# Fitting a helical minibinder to an antibiotic biosynthesis monooxygenase

The chemical problem at this site is a mixed surface. The target, an antibiotic biosynthesis monooxygenase, presents acidic side chains (E30, E93, E95, D96) and basic ones (R38, K89), along with a loop carrying Y90 and Y91 and exposed backbone at V79 and F80. A binder has to satisfy charges, rings and peptide groups at once.

Target sequence: MFDYLAYNELRGMVVVRIWEGRVPKEKADEYGKFLIERAVPDYKSVPGNLGVYILKREEGNAVKFMIITLWQDIDSIKVFAGEDYEKTKYYPEDEDFLLEFPEKVRHYELLYRE

Starting binder, 87 residues: NRPLTPEEIKALHRSLYSRIRERLLAFYARNRLTNQMQQSLDYAVWRLVKARVASGRPIDYEALFREADRLVKREARRLLREAAARQ

This is the structural model for those sequences.
Amino acid sequence: MFDYLAYNELRGMVVVRIWEGRVPKEKADEYGKFLIERAVPDYKSVPGNLGVYILKREEGNAVKFMIITLWQDIDSIKVFAGEDYEKTKYYPEDEDFLLEFPEKVRHYELLYRE
Amino acid sequence: NRPLTPEEIKALHRSLYSRIRERLLAFYARNRLTNQMQQSLDYAVWRLVKARVASGRPIDYEALFREADRLVKREARRLLREAAARQ
């Protein structure tokens, strides 16, 4: 049977990183395509990335996108986002799409998945 | 004859940037640049192309690419030196 300390280390703590951004309605289809073609390869290129989900929802005259990424640990996130991993990583193209530029991205412990 | 609209300027800027970046990807890979270094270089190229498009002068694509290539190589060297100094 696992030692308690070894058991906790093996289970690790998967981290969920969630970014939200809003674009004008007329740019939403182009932005979604941009995220899939430009951002997804960057996420998947990091060995500790465990998954990528990109969601959208209409909100008035805008569309809100949510990017949910799953990571083995914080160090993996740092490969993607840098040492200050809570700071948002933007692409130059975001300048033509995004209505706001929040400085921080939220991170969560994953407590359950199937 | 007619000046470009703001939307046409943005589209030209993005199109030129994307073509140039695609040609630089082999350099990024060969030199094992981190994602943060690549992001810095991407922004430098983005700004270079934006300034060139904003000048209103005719675009010589190959000359613009050569300028971007020189910029990227210089800035990559600087970033790699800075990273080594932090070790």
């Amino acid at each position: 049977m696992f030692d308690y300390l070894a058991y906790n280390e093996l289970r690790g703590m998967v981290v969920v990183r969630i970014w939200e951004g809003r674009v004008p309605k007329e740019k939403a289809d182009e932005y979604g395509k941009f995220l899939i073609e430009r951002a997804v390869p960057d996420y998947k290129s990091v060995p500790g990335n465990l998954g990528v989900y990109i969601l959208k929802r209409e909100e008035g005259n805008a569309v809100k996108f949510m990017i949910i990424t799953l990571w083995q640990d914080i160090d993996s996130i740092k490969v993607f986002a840098g040492e200050d991993y809570e700071k948002t990583k933007y692409y130059p193209e975001d300048e033509d799409f995004l209505l706001e530029f929040p400085e921080k991205v939220r991170h969560y412990e994953l407590l359950y998945r199937e | 004859n007619r000046p470009l609209t703001p939307e046409e300027i943005k589209a030209l800027h993005r199109s030129l940037y994307s073509r140039i970046r695609e040609r630089l990807l082999a350099f990024y890979a060969r030199n094992r640049l981190t994602n943060q270094m690549q992001q810095s270089l991407d922004y430098a190229v983005w700004r270079l192309v934006k300034a060139r498009v904003a000048s209103g002068r005719p675009i010589d694509y190959e000359a613009l690419f050569r300028e971007a290539d020189r910029l990227v190589k210089r800035e990559a060297r600087r970033l790699l030196r800075e990273a080594a100094a932090r070790q």

All structures and binding outcomes here are computed rather than measured. Each mutant is built from, and compared with, the parent sequence, meaning the best design so far. Mutations are always in the binder, whose first two helices face the target.

## Mutant 1

Y17->E replaces a helix 1 ring lying against target E93, and N35->S shortens a helix 2 residue that grazes target V79, F80 and their neighbors. The result is a large predicted loss, with no reliable binding pose. Placing a carboxylate beside E93 may be the problem.

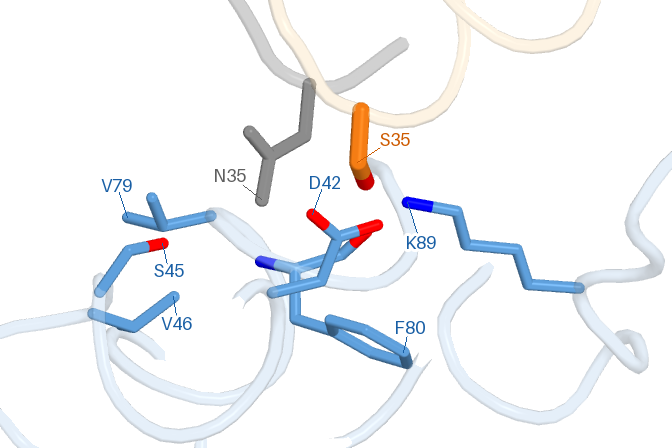
N35->S (old side chain gray, new orange) overlaid on the parent pose, with target V46, V79, F80 and K89 in blue. Here and below, any dashes link polar atoms that lie close in one sampled model; the description keeps to bonds found in a majority of the models.

## Mutant 2

K10->T removes a helix 1 charge close to target K27. Y43->F takes the hydroxyl off a helix 2 ring that rests on target Y90, Y91 and P92 and hydrogen bonds to the tyrosines' backbone.

The pair is predicted to boost binding greatly and becomes the parent sequence. F43 keeps the packing without the hydrogen bonds, T10 meets target D96, and binder R14 now touches target F97. Less repulsion and a less polar ring could both contribute.

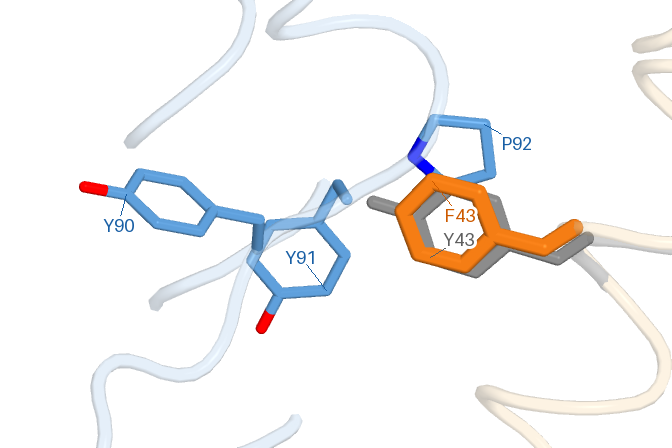
Y43->F beside target Y90, Y91 and P92.

## Mutant 3

Y17->W enlarges the ring on target E93, while F43->Y restores the hydroxyl by target Y90 to P92. This is predicted to diminish binding sharply, leaving no dependable pose. Tryptophan may be too bulky, or the reversion may undo the earlier gain.

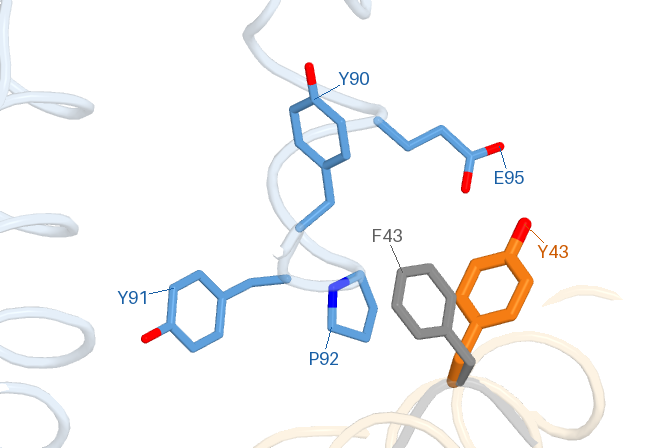
F43->Y overlaid on the parent pose, near target Y90, Y91, P92 and E95.

## Mutant 4

T10->A trims the side chain touching target D96, and Q39->D replaces a helix 2 amide hydrogen bonded to the backbone of target Y90. There is a predicted gain, and both mutations carry forward.

D39 forms a salt bridge with target K89, a plausible source of the gain, though the mutations are not separated. A10 only brushes D96. Binder Q36 picks up a hydrogen bond to the target F80 backbone and binder W46 packs against target E95, while binder D42 leaves target P92.

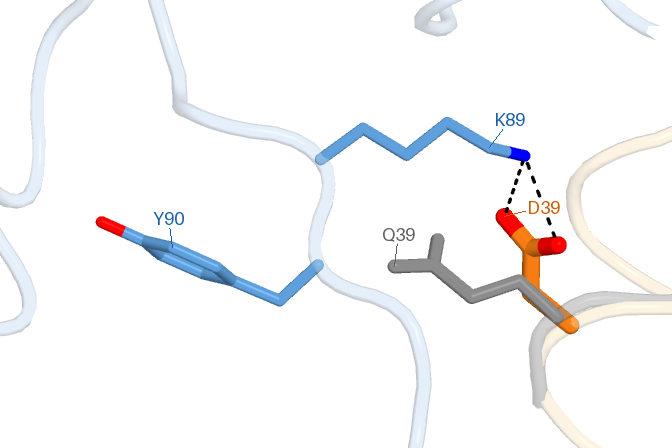
Q39->D beside target K89 and Y90.

## Mutant 5

R21->Q neutralizes a helix 1 charge near target R38. Q36->L replaces the helix 2 amide that bonds to the target F80 backbone and lies against G82. Predicted binding falls steeply, and no convincing complex emerges. Leucine cannot make that hydrogen bond, which may outweigh any relief from repulsion.

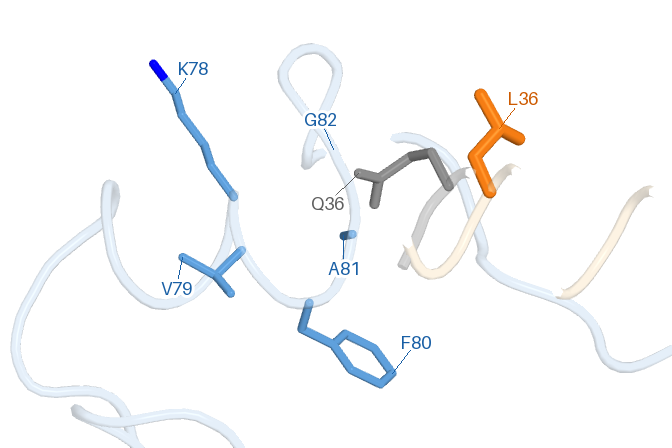
Q36->L overlaid on the parent pose, near target K78 to G82.

## Mutant 6

N35->F replaces an amide that, in this parent, hydrogen bonds to the target V79 backbone. L80->Q alters a helix 3 position with no lasting target contact. Predicted binding is essentially unchanged, so the parent stays. F35 settles against target D42, V46, V79 and F80, apparently trading the hydrogen bond for packing of similar worth.

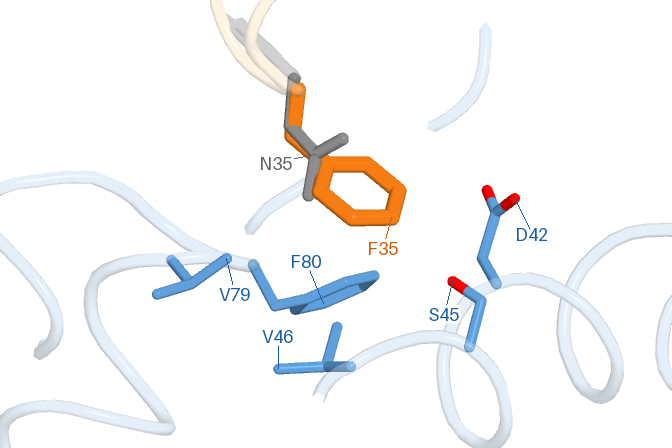
N35->F among target D42, S45, V46, V79 and F80.

## Mutant 7

N35->F again removes the bond to target V79, now with A26->P at a helix 1 position that makes no steady contact. The prediction stays about level, and neither mutation is kept. F35 packs as before, while P26 remains clear of the target and seems tolerated.

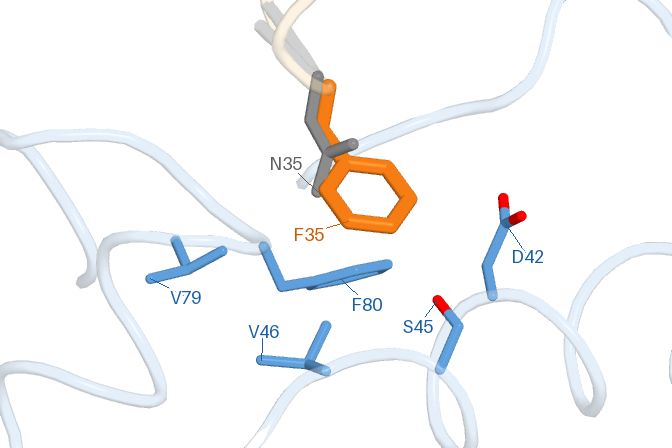
N35->F with target D42, S45, V46, V79 and F80.

## Mutant 8

R14->L replaces a helix 1 arginine that salt bridges to target E30 and D96 and lies along E93 and F97. Y17->A removes the ring on E93. A large predicted loss follows, without a credible pose. Stripping both charge pairing and packing probably leaves helix 1 little to hold.

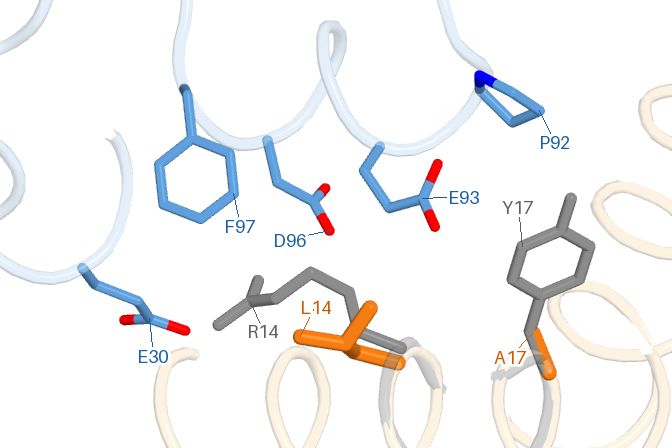
R14->L and Y17->A overlaid on the parent pose, near target E30, P92, E93, D96 and F97.

## Mutant 9

R14->H shortens the partner of target E30 and D96, and F43->Y adds a hydroxyl by target Y90 to P92. Together they are predicted to diminish binding severely, and no pose is well defined. Histidine, mostly uncharged, is probably a poor substitute for arginine, though the tyrosine may also cost something.

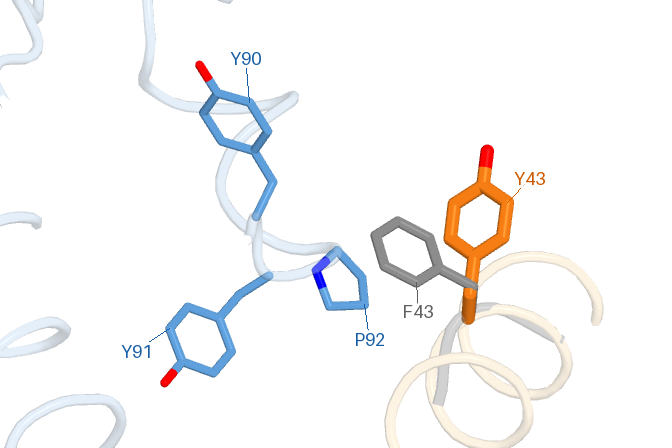
F43->Y overlaid on the parent pose, beside target Y90, Y91 and P92.

## Mutant 10

F43->L removes the ring on target Y90 to P92, and K50->Y replaces the helix 2 lysine paired with target E95. The predicted loss is large, with no trustworthy placement of the binder. Reduced packing, the missing salt bridge or both could be responsible.

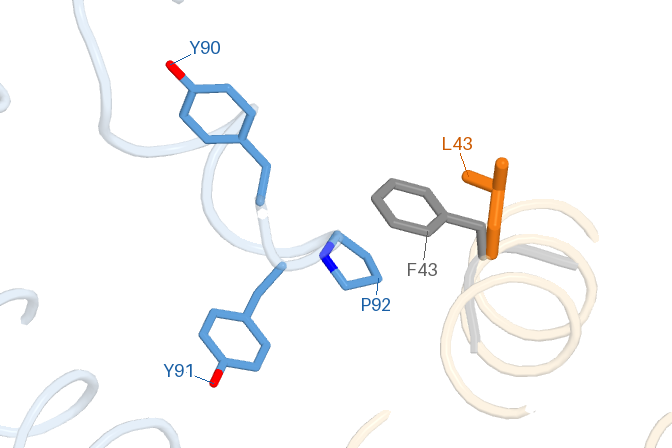
F43->L overlaid on the parent pose, beside target Y90, Y91 and P92.

## Mutant 11

A26->P returns at its noncontacting position, alongside D39->T, which removes the charge paired with target K89. Predicted binding drops heavily and the pose becomes uncertain. Since P26 appears tolerated in mutant 7, suspicion falls on threonine, which has neither aspartate's charge nor the original glutamine's reach.

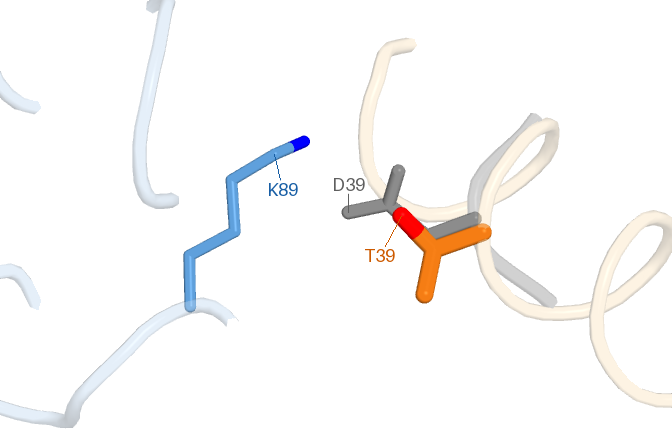
D39->T overlaid on the parent pose, beside target K89.

## Mutant 12

A10->N enlarges a residue that skims target D96, and Y17->L replaces the ring on target E93. This brings a large predicted loss and no reliable pose. Leucine may not reproduce tyrosine's flat contact, or asparagine may suit the acidic patch poorly.

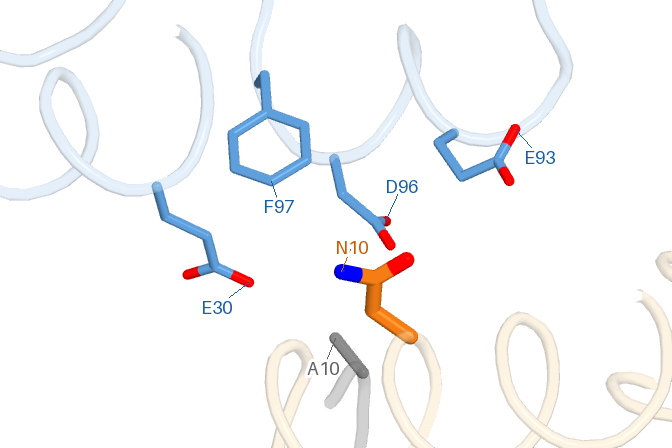
A10->N overlaid on the parent pose, near target E30, E93, D96 and F97.

## Mutant 13

Y17->H puts a smaller ring by target E93, and R21->E reverses the charge near target R38. The combination is predicted to diminish binding greatly, with no settled pose. Glutamate ought to suit R38, so losing tyrosine may dominate, though added negative charge could also oppose this largely acidic site.

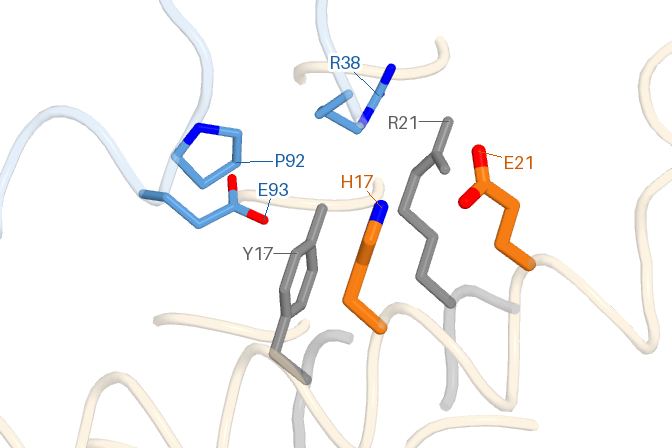
Y17->H and R21->E overlaid on the parent pose, near target R38, P92 and E93.

## Mutant 14

F43->W widens the ring on target Y90 to P92, while K50->R changes the base paired with target E95. The predicted loss is again large, and no dependable complex forms. Arginine keeps the charge, making an oversized tryptophan the likelier cause.

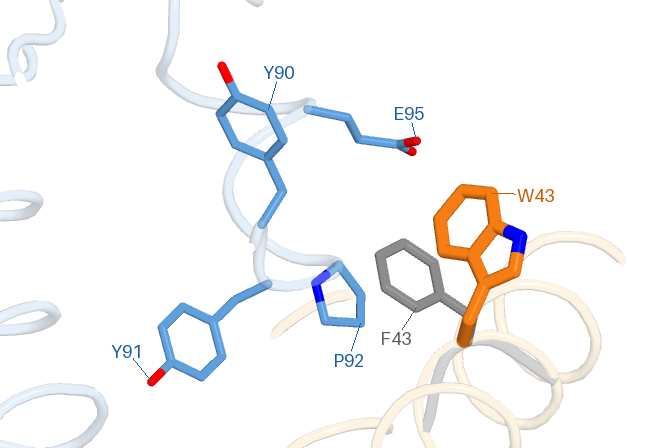
F43->W overlaid on the parent pose, near target Y90, Y91, P92 and E95.

## Mutant 15

R21->P replaces the arginine near target R38, and D42->Q neutralizes the binder's helix 2 aspartate that salt bridges to R38. Predicted binding suffers badly, with no credible pose. Proline may distort helix 1 just as R38 loses its partner.

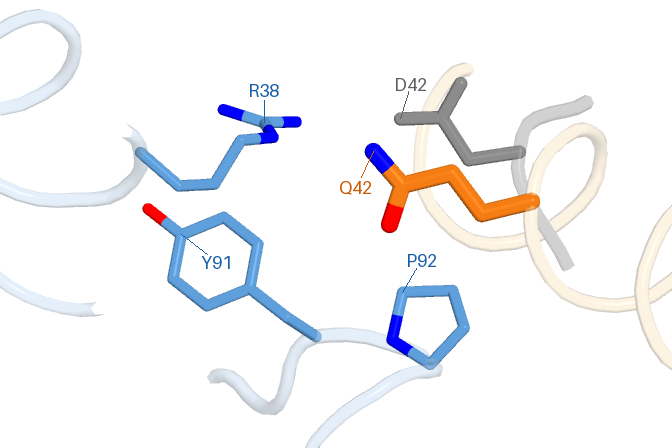
Binder D42->Q overlaid on the parent pose, near target R38, Y91 and P92.

## Mutant 16

R14->M removes the charge bridging target E30 and D96, and F43->L removes the ring on target Y90 to P92. These are predicted to diminish binding drastically, leaving the pose unresolved. Methionine is long but cannot form salt bridges, so both helices probably lose support.

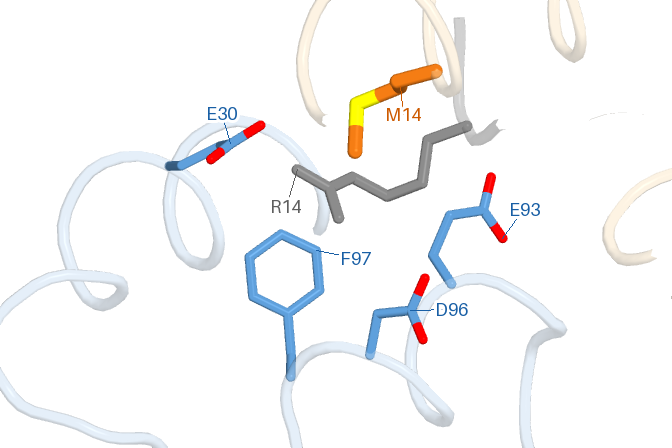
R14->M among target E30, E93, D96 and F97.

## Mutant 17

R21->L removes the charge near target R38, and N35->Y replaces the amide bonded to the target V79 backbone. The outcome is a predicted loss. L21 hardly reaches R38, while Y35 hydrogen bonds to target S45 and rests on V46, V79 and F80. These contacts do not explain the decline, although phenylalanine's tolerance at 35 casts some suspicion on R21->L.

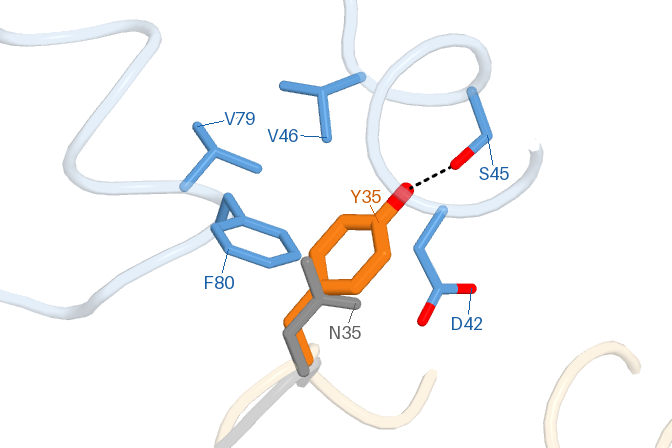
N35->Y among target D42, S45, V46, V79 and F80.

## Mutant 18

A10->S adds a hydroxyl at the edge of target D96, and F43->L replaces the ring on target Y90 to P92. This pair is predicted to diminish binding. S10 grazes D96 much as alanine does, whereas L43 loses both tyrosines and only brushes P92, suggesting that lost packing is the cost.

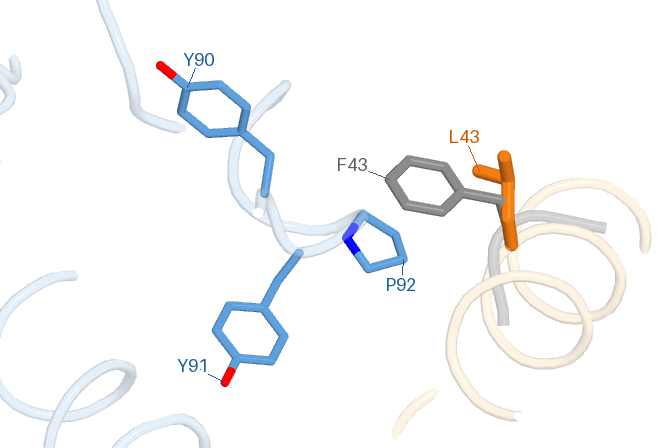
F43->L beside target Y90, Y91 and P92.

## Mutant 19

R21->W puts a ring near target R38, and F43->M puts a flexible chain where phenylalanine meets target Y90 to P92. There is a large predicted loss. W21 lies against R38, but M43 retains only P92. The new contact apparently cannot replace the packing on the tyrosines.

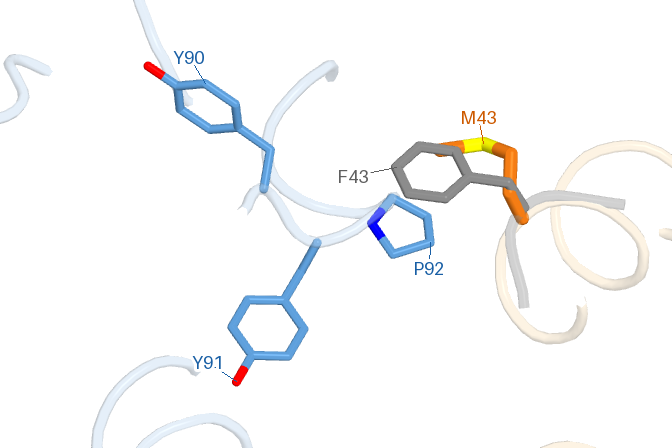
F43->M beside target Y90, Y91 and P92.

## What this target wants

The best design is mutant 4, carrying K10->A, Q39->D and Y43->F, with a confidently modelled interface and a large predicted gain over the start.

Final sequence: NRPLTPEEIAALHRSLYSRIRERLLAFYARNRLTNQMQDSLDFAVWRLVKARVASGRPIDYEALFREADRLVKREARRLLREAAARQ

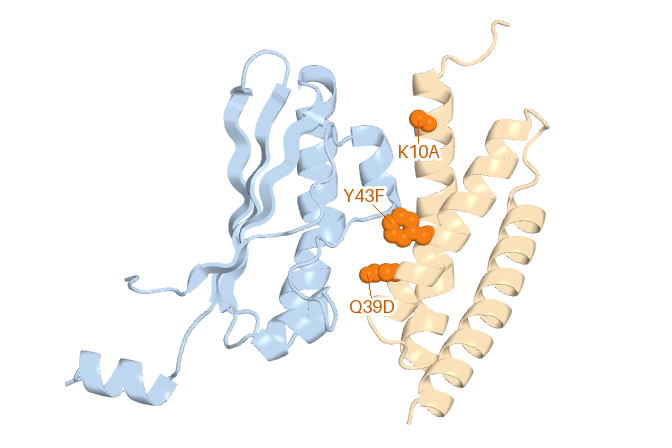
The final complex, with the target pale blue, the binder pale orange and side chains that differ from the start as orange spheres.

Because mutations come in pairs, individual preferences are inferences. On binder helix 1, the predictions favor arginine at 14 to bridge target E30 and D96, tyrosine at 17 against E93, and a small, uncharged residue at 10.

On binder helix 2, they favor phenylalanine at 43 to cover target Y90, Y91 and P92, and glutamine at 36 for the F80 backbone. Charges are best matched: binder D39 with target K89, binder D42 with R38, and binder K50 with E95. Binder W46, never varied, packs against target P92, E93, E95 and D96. Position 35 accepts asparagine or phenylalanine.

The predictions argue against breaking those salt bridges, replacing Y17, or putting aliphatic or larger side chains at 43. They also discourage assuming that nearby like charges are an easy repair: binder R21 sits close to target R38, yet every mutant that replaces it shows a predicted loss.